The target was a prophage protein from Enterobacteriaceae.

Target sequence: MSQEITLQQAAERAHQIEVICALAEDYPSMMTDSESGAIIGLLKRLSGEVCVFLSDEQERRTLISNEKKCGGVHVQ

Starting binder: MLTEEEVDRIGDEAMERIEADLAPATDESIAEAIRVSADQLAIYIELRDQLLGIARREGRLTGEERRILRRAYRHMKRLARAIARLFRLIAENA

A model of the two together, with the target as the first chain:
Amino acid sequence: MSQEITLQQAAERAHQIEVICALAEDYPSMMTDSESGAIIGLLKRLSGEVCVFLSDEQERRTLISNEKKCGGVHVQ
Amino acid sequence: MLTEEEVDRIGDEAMERIEADLAPATDESIAEAIRVSADQLAIYIELRDQLLGIARREGRLTGEERRILRRAYRHMKRLARAIARLFRLIAENA
């Protein structure tokens, strides 16, 4: 699940966040309690997934840098 | 809690940094854009949670609190668009 397909899905998740936030910005007082709860839950899940992908990418880039310092077996 | 003006200031500053990072799209600028994006998204999530907590305790938000929430959604929208671009750039450079 952490392959290149996952990055494409992460971009899709970010786009979904954009659309939902645009709707929430435009219509904050027209949502029912049920609609507000659904949007809150969906945004929480989407934002969590995007945060994980951002953190994973930071970690990946840090590990590559550390391997250069440690003289790891990148030739292999 | 952040004011309406503070939300706009931190949002505009973050977007300026991210946009500047995305233009050259070097390994270093992409790494900075990732870091800024993650930090900024956490800020908006916390602000939203603070406002939703207020609404739950008091039964509603004040007019000022509603405007702050609307600003948070506006800036989350802008950030999410930039994050989608960032992920596409990462995929192209991988």

All structures and shifts in binding were computed predictions, unchecked by experiment.

## Mutant 1: Lys77Phe

Lys77Phe was expected to make a far weaker binder than the starting design, which remained the incumbent. On binder helix 3, Lys77 had lain against target Cys21 and Ala22 and formed a salt bridge with Glu25. Phenylalanine instead met target Ala24, Ile39, Ile40 and Leu43, with the binder docked differently. The ring may have favored this hydrophobic patch at the expense of the original arrangement.

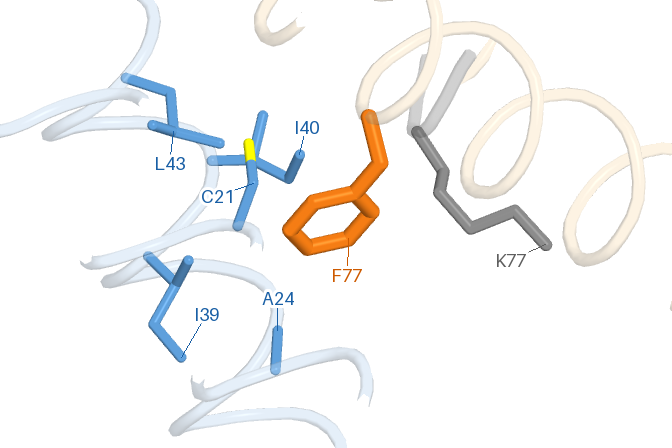
Lys77Phe near target Ile39, Ile40 and Leu43, with the old binder overlaid on the new pose (old side chain gray, new one orange, target residues blue). Here and below, any dashes link polar atoms that lie close in one sampled model; only those that persist from model to model count as bonds in the text.

## Mutant 2: Ala84Gln, Ile90Met

With Ala84Gln and Ile90Met, the design was expected to be a stronger binder and became the incumbent. On helix 3, glutamine kept alanine's contact with target Ala14, reached His15 and hydrogen-bonded to Glu18. Methionine touched target Leu7 and Glu57, as isoleucine had. The longer reach at binder position 84 offered a plausible explanation, although neither mutation was tried alone.

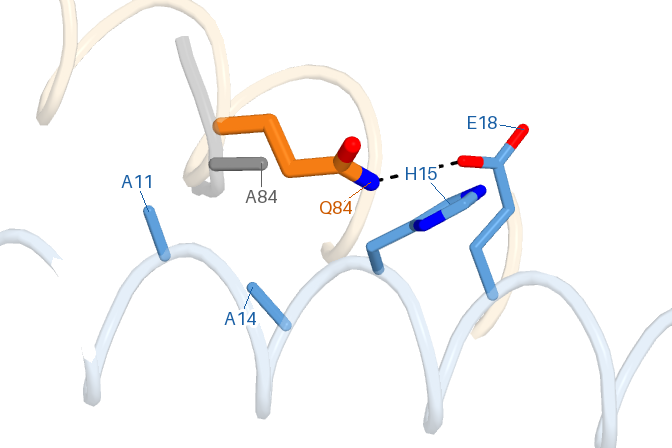
Ala84Gln beside target Ala14, His15 and Glu18.

## Mutant 3: Leu41Tyr, Ile83Leu

A weaker binder was expected from Leu41Tyr with Ile83Leu, and both were dropped. On helix 2, tyrosine retained leucine's contacts with target Val50 and Cys51, added Ser47 and Leu54, and hydrogen-bonded to the Ser47 backbone. Binder residue 83 kept target Leu54 but lost Val50. The ring may have been too bulky here, or the lost hydrophobic contact may have mattered.

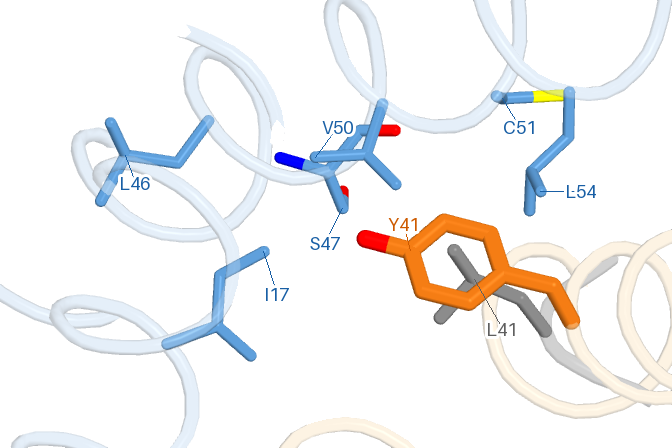
Leu41Tyr among target Ser47, Val50, Cys51 and Leu54.

## Mutant 4: Met76Ile, Ala80His

Met76Ile and Ala80His left predicted binding about level with the incumbent's and were not kept. Isoleucine took over methionine's contact with target Cys21, while histidine added target Ala14 to alanine's partners, Ile17 and Glu18. This stretch of helix 3 apparently had room for a larger residue at 80.

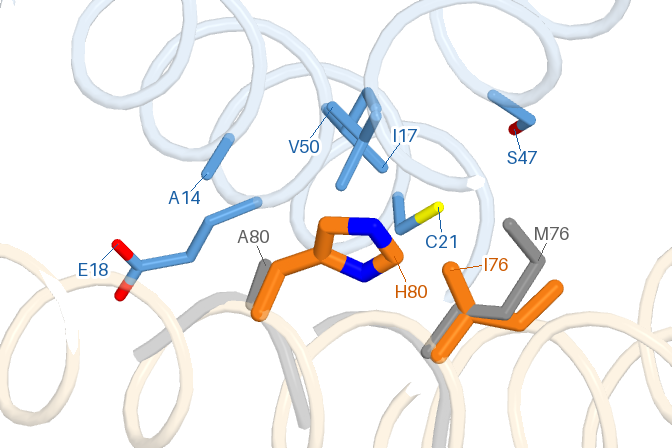
Ala80His and Met76Ile facing target Ala14, Ile17, Glu18 and Cys21.

## Mutant 5: Ala80Asn, Phe87Leu

The Ala80Asn, Phe87Leu mutant was expected to be a comparable binder, so the incumbent stood. Asparagine, like histidine, extended to target Ala14. The smaller leucine gave up target Val50 and Leu54 but held Leu7, Ala10, Ala11 and Phe53, suggesting that this hydrophobic patch did not require an aromatic partner.

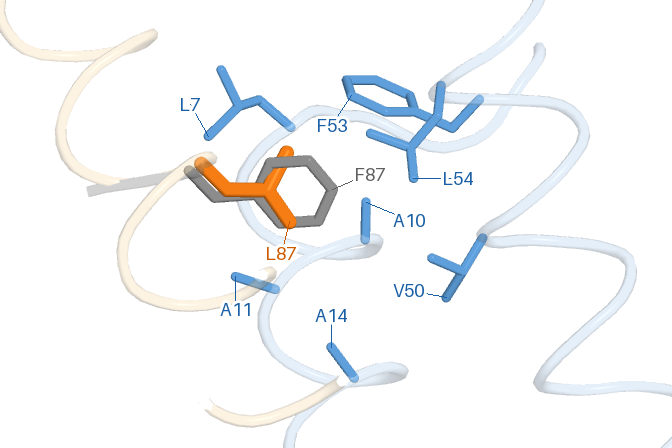
Phe87Leu against target Leu7, Ala10, Ala11 and Phe53.

## Mutant 6: Ala31Ser, Ala55Ile, Arg74His

Together, Ala31Ser, Ala55Ile and Arg74His were expected to give a stronger binder, and all three were carried forward. Histidine rested on target Glu25 as arginine had, and added a hydrogen bond to it. Binder residue 31 still only grazed target Arg61, while isoleucine brushed target Asp33, Ser36, Gly37 and Ile40, where alanine had made no lasting contact. Binder Arg48 also gained contact with target Ile40 and a hydrogen bond to Ser47. No single mutation could be credited.

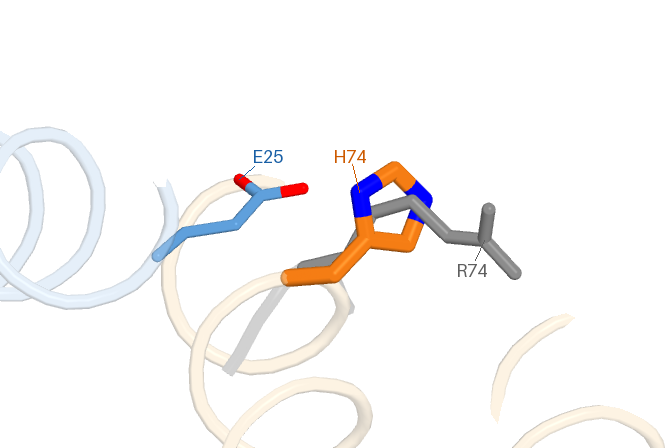
Arg74His next to target Glu25.

## Mutant 7: Ile34Val, Tyr73Phe, Phe87Trp

Combining Ile34Val, Tyr73Phe and Phe87Trp was expected to give a far weaker binder, and the set was discarded. Valine traded target Arg61 for Glu57, while phenylalanine preserved all of tyrosine's contacts. Tryptophan hydrogen-bonded to the backbone of target Ala10 but lost Val50. Leucine had lost Val50 without evident cost, so tryptophan's bulk was a likelier culprit than that loss, though the other mutations could have contributed.

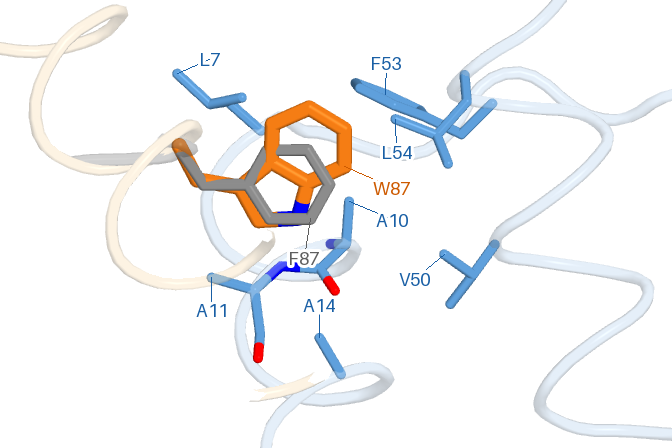
Phe87Trp among target Ala10, Val50, Phe53 and Leu54.

## Mutant 8: Asp27Glu, Arg35Lys

Little change in binding was predicted for Asp27Glu with Arg35Lys, and neither was retained. Both helix 2 mutations conserved charge and contacts: residue 27 stayed at the fringe of target Arg61, and residue 35 still leaned on target Gln58.

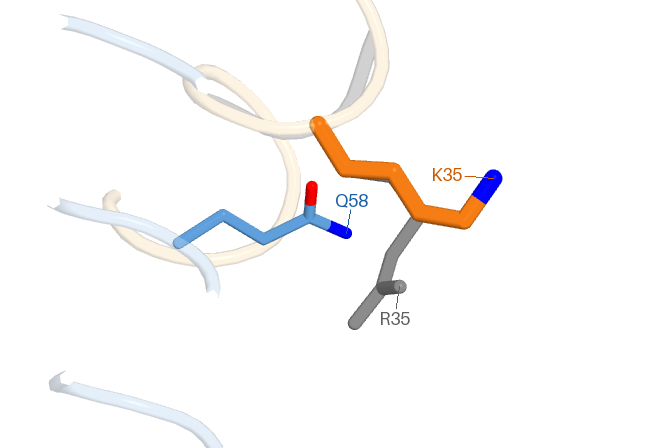
Arg35Lys beside target Gln58.

## Mutant 9: His74Arg

Restoring arginine through His74Arg was expected to yield a similar binder, and histidine stayed. Arginine still touched target Glu25 but lacked the hydrogen bond. That bond therefore seemed to count for little, which pointed to Ala31Ser, Ala55Ile or both as the source of mutant 6's gain.

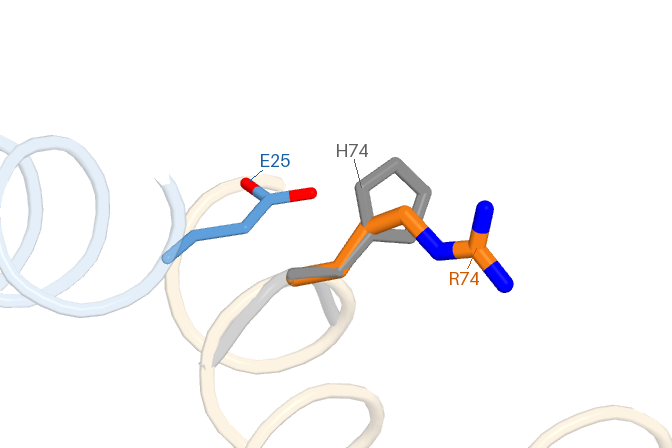
His74Arg alongside target Glu25.

## Mutant 10: Ser37Trp, Leu41Ile, Gln84Tyr

The mutant carrying Ser37Trp, Leu41Ile and Gln84Tyr was expected to be a much weaker binder and was set aside. Tryptophan pressed on target Leu54, which serine had only skimmed, and neighboring binder Ala38 lost its contact there. Isoleucine no longer reached target Val50. Tyrosine exchanged target Ala14 for Ala11 and lost glutamine's hydrogen bonds to His15 and Glu18. Disturbed packing along helix 2 was one possible cause, but the three effects were not separated.

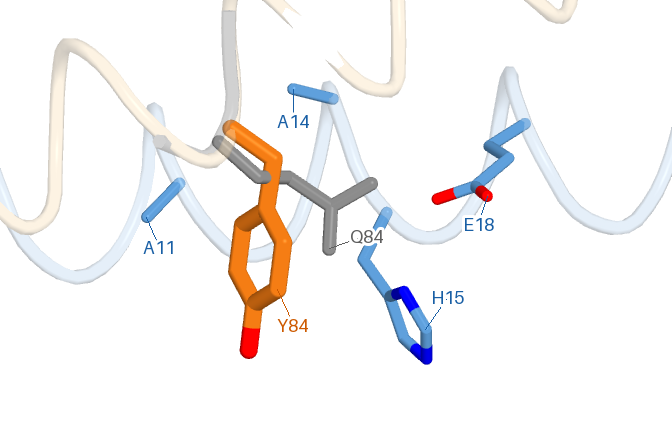
Gln84Tyr near target Ala11, Ala14, His15 and Glu18.

## Mutant 11: Arg48Leu

Arg48Leu alone was expected to produce a stronger binder, which became the incumbent. On helix 2, arginine had contacted target Ile40 and Leu43 and hydrogen-bonded to Ser47 and the Leu43 backbone. Leucine gave up those bonds, kept both hydrophobic partners and added target Lys44. It probably suited this surface because it covered nonpolar side chains without bringing a positive charge near that lysine.

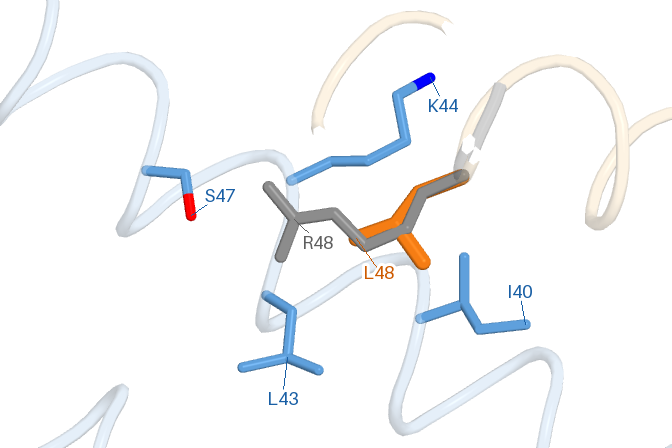
Arg48Leu against target Ile40, Leu43, Lys44 and Ser47.

## Mutant 12: Arg66Lys

Arg66Lys made no appreciable difference to predicted binding and was not adopted. Lysine reproduced arginine's salt bridge from helix 3 to target Asp33, so either positive side chain appeared to serve.

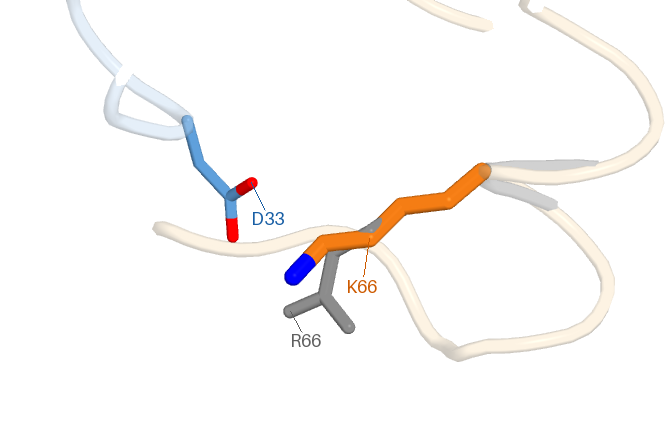
Arg66Lys opposite target Asp33.

## Mutant 13: Lys77Tyr

A binder of much the same strength was expected from Lys77Tyr, leaving the incumbent in place. Tyrosine kept target Ala22, gained Glu18 and lost the salt bridge to Glu25, which thus appeared dispensable. The contacts did not explain why phenylalanine, in the starting background, had behaved so differently.

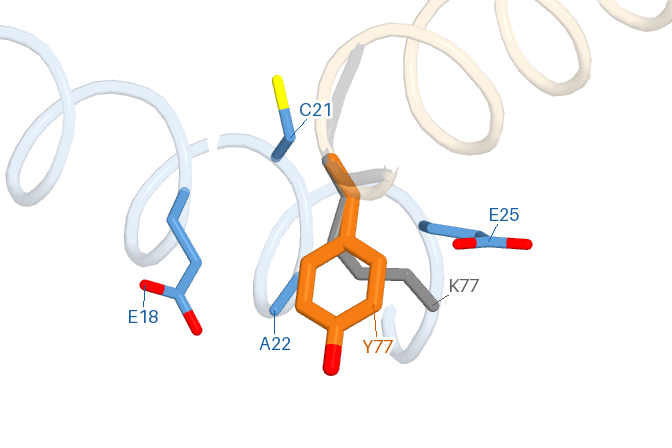
Lys77Tyr facing target Glu18, Ala22 and Glu25.

## Mutant 14: Asp27Glu

On its own, Asp27Glu was expected to give an equivalent binder and was again left out. Aspartate had grazed target Arg61, and the longer glutamate added only a glancing contact with target Lys68, probably too peripheral to matter.

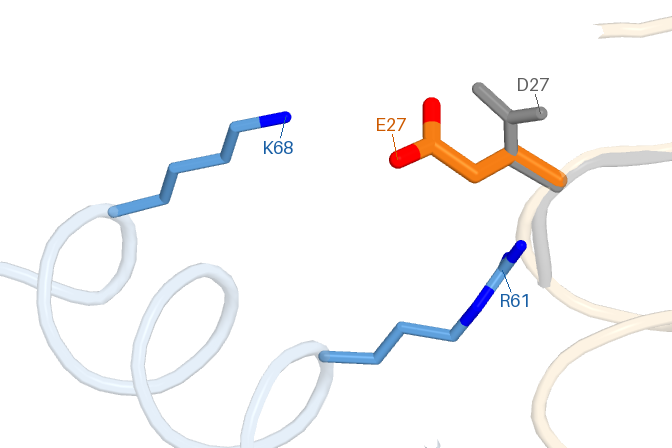
Asp27Glu near target Arg61 and Lys68.

## Mutant 15: Leu52Pro, Met76Val, Lys77Leu

With Leu52Pro, Met76Val and Lys77Leu, the design was expected to be a weaker binder, and the incumbent held. Proline kept target Ile40 but lost Gly37, and valine still met target Cys21. Leucine traded the salt bridge to target Glu25 for contact with Glu18, as tyrosine had done harmlessly. Suspicion therefore fell on proline, which lacks a backbone amide hydrogen and may have strained helix 2, though it was not tested alone.

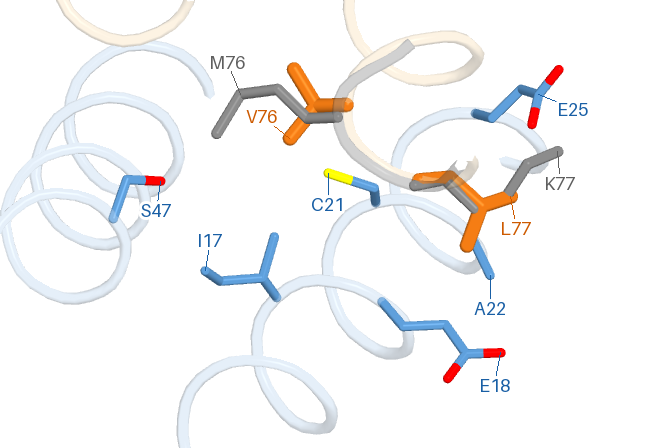
Lys77Leu and Met76Val beside target Glu18, Cys21, Ala22 and Glu25.

## Mutant 16: Leu52Val

Predicted binding was essentially unchanged by Leu52Val, which was not kept. Valine covered target Gly37 and Ile40 just as leucine had, suggesting that a shorter hydrophobic side chain sufficed.

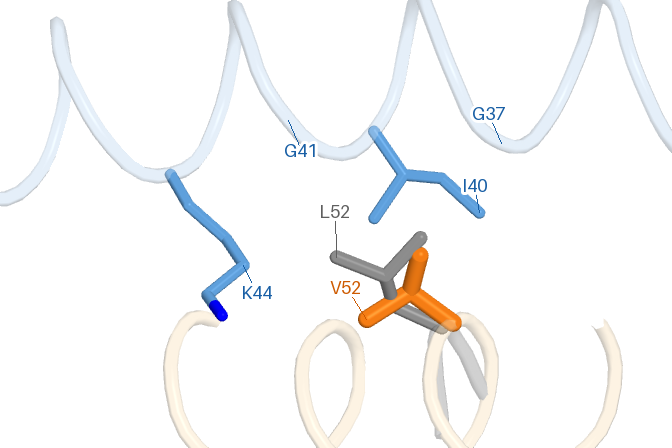
Leu52Val over target Gly37 and Ile40.

## Mutant 17: Ala38Lys, Leu52Phe

Ala38Lys plus Leu52Phe was expected to make a binder on a par with the incumbent and did not replace it. Lysine kept alanine's contact with target Leu54 and added Ser55. Phenylalanine lay on target Gly37 and Ile40 like leucine, perhaps because the glycine left room for partners of several sizes.

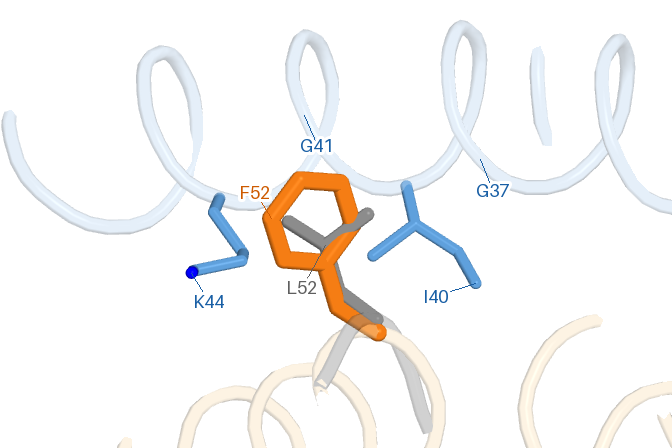
Leu52Phe against target Gly37 and Ile40.

## Mutant 18: Ile45Ser, Arg66Lys, Gln84Tyr

Neither a stronger nor a weaker binder was expected from Ile45Ser, Arg66Lys and Gln84Tyr, and none was carried forward. Serine lost isoleucine's contact with target Ser47 and only brushed Lys44, while binder Lys66 maintained the bridge to target Asp33. Tyrosine again met target Ala11 and His15 without bonding to Glu18. Glutamine's hydrogen bond thus seemed inessential, making Ser37Trp or Leu41Ile the likelier problem in mutant 10.

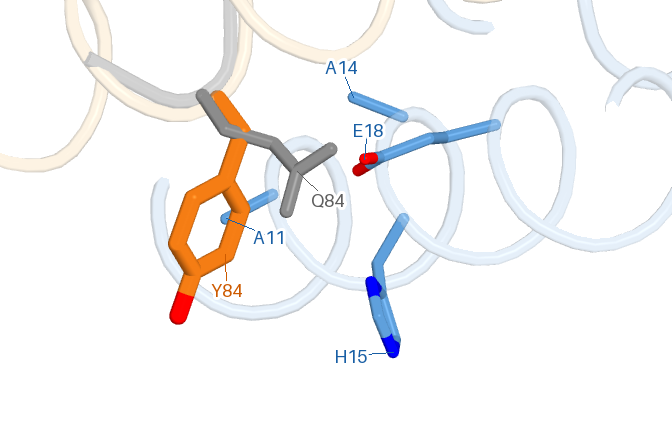
Gln84Tyr with target Ala11, His15 and Glu18.

## Mutant 19: Tyr73Val, Phe87Val

The Tyr73Val, Phe87Val mutant was expected to be about as strong a binder as the incumbent, which stayed. Binder Val73 kept target Cys21 but lost Ala24, Glu25 and Leu43. Binder Val87 kept target Leu7 and Ala11 but lost Ala10, Val50, Phe53 and Leu54. The contacts left it unclear why shedding so much packing cost so little.

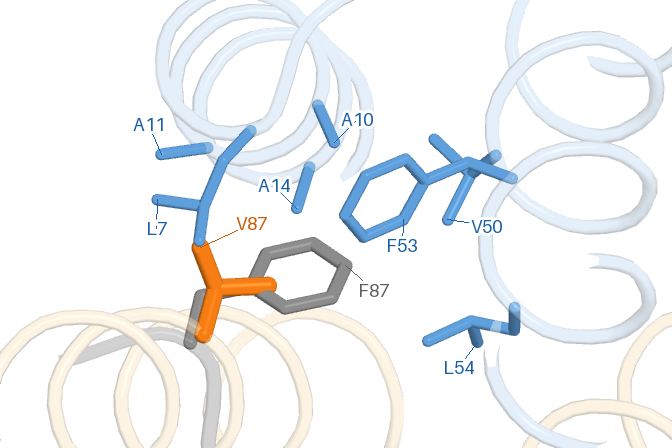
Phe87Val near target Leu7, Ala11, Val50 and Phe53.

## The final design

Mutant 11 was the best design overall and was expected to be a far stronger binder than the start. It carried Ala31Ser, Arg48Leu, Ala55Ile, Arg74His, Ala84Gln and Ile90Met, and its interface was modelled with confidence.

Final binder: MLTEEEVDRIGDEAMERIEADLAPATDESISEAIRVSADQLAIYIELLDQLLGIIRREGRLTGEERRILRRAYHHMKRLARAIQRLFRLMAENA

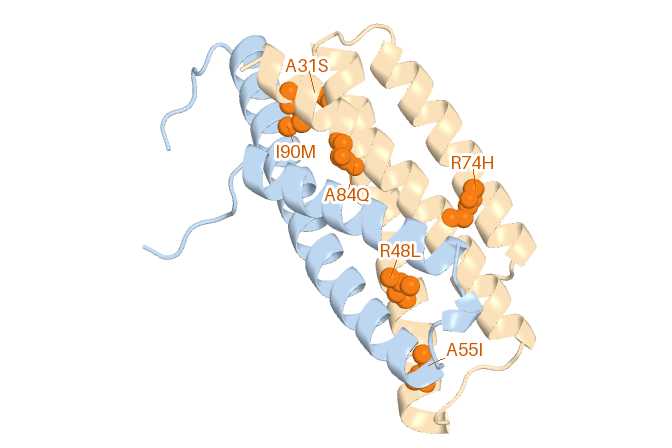
The final complex, with the target pale blue, the binder pale orange and side chains that differ from the start as orange spheres.

## What the predictions favored

The predictions favored a hydrophobic face on binder helix 2, with Ile34, Ala38, Leu41, Leu48 and Leu52 running along the target from Arg61 to Gly37. Leucine in place of arginine at 48 was the only gain traced to one mutation. Position 52 accepted valine or phenylalanine, whereas leucine was safest at 41, since both replacements appeared in mutants predicted to be weaker.

On binder helix 3, the favored combination included Gln84 reaching target His15 and Met90 against target Leu7. Binder positions 73 and 87 supplied hydrophobic packing but tolerated smaller side chains. Binder Arg66, Lys77 and Arg81 complemented target Asp33, Glu25 and Glu18, respectively, although the Glu25 bridge could be spared.

The predictions disfavored phenylalanine at binder position 77 and, less certainly because other mutations accompanied them, tryptophan at 37 or 87 and proline at 52. Overall, they appeared to favor well-fitted nonpolar contact over added bulk or extra hydrogen bonds.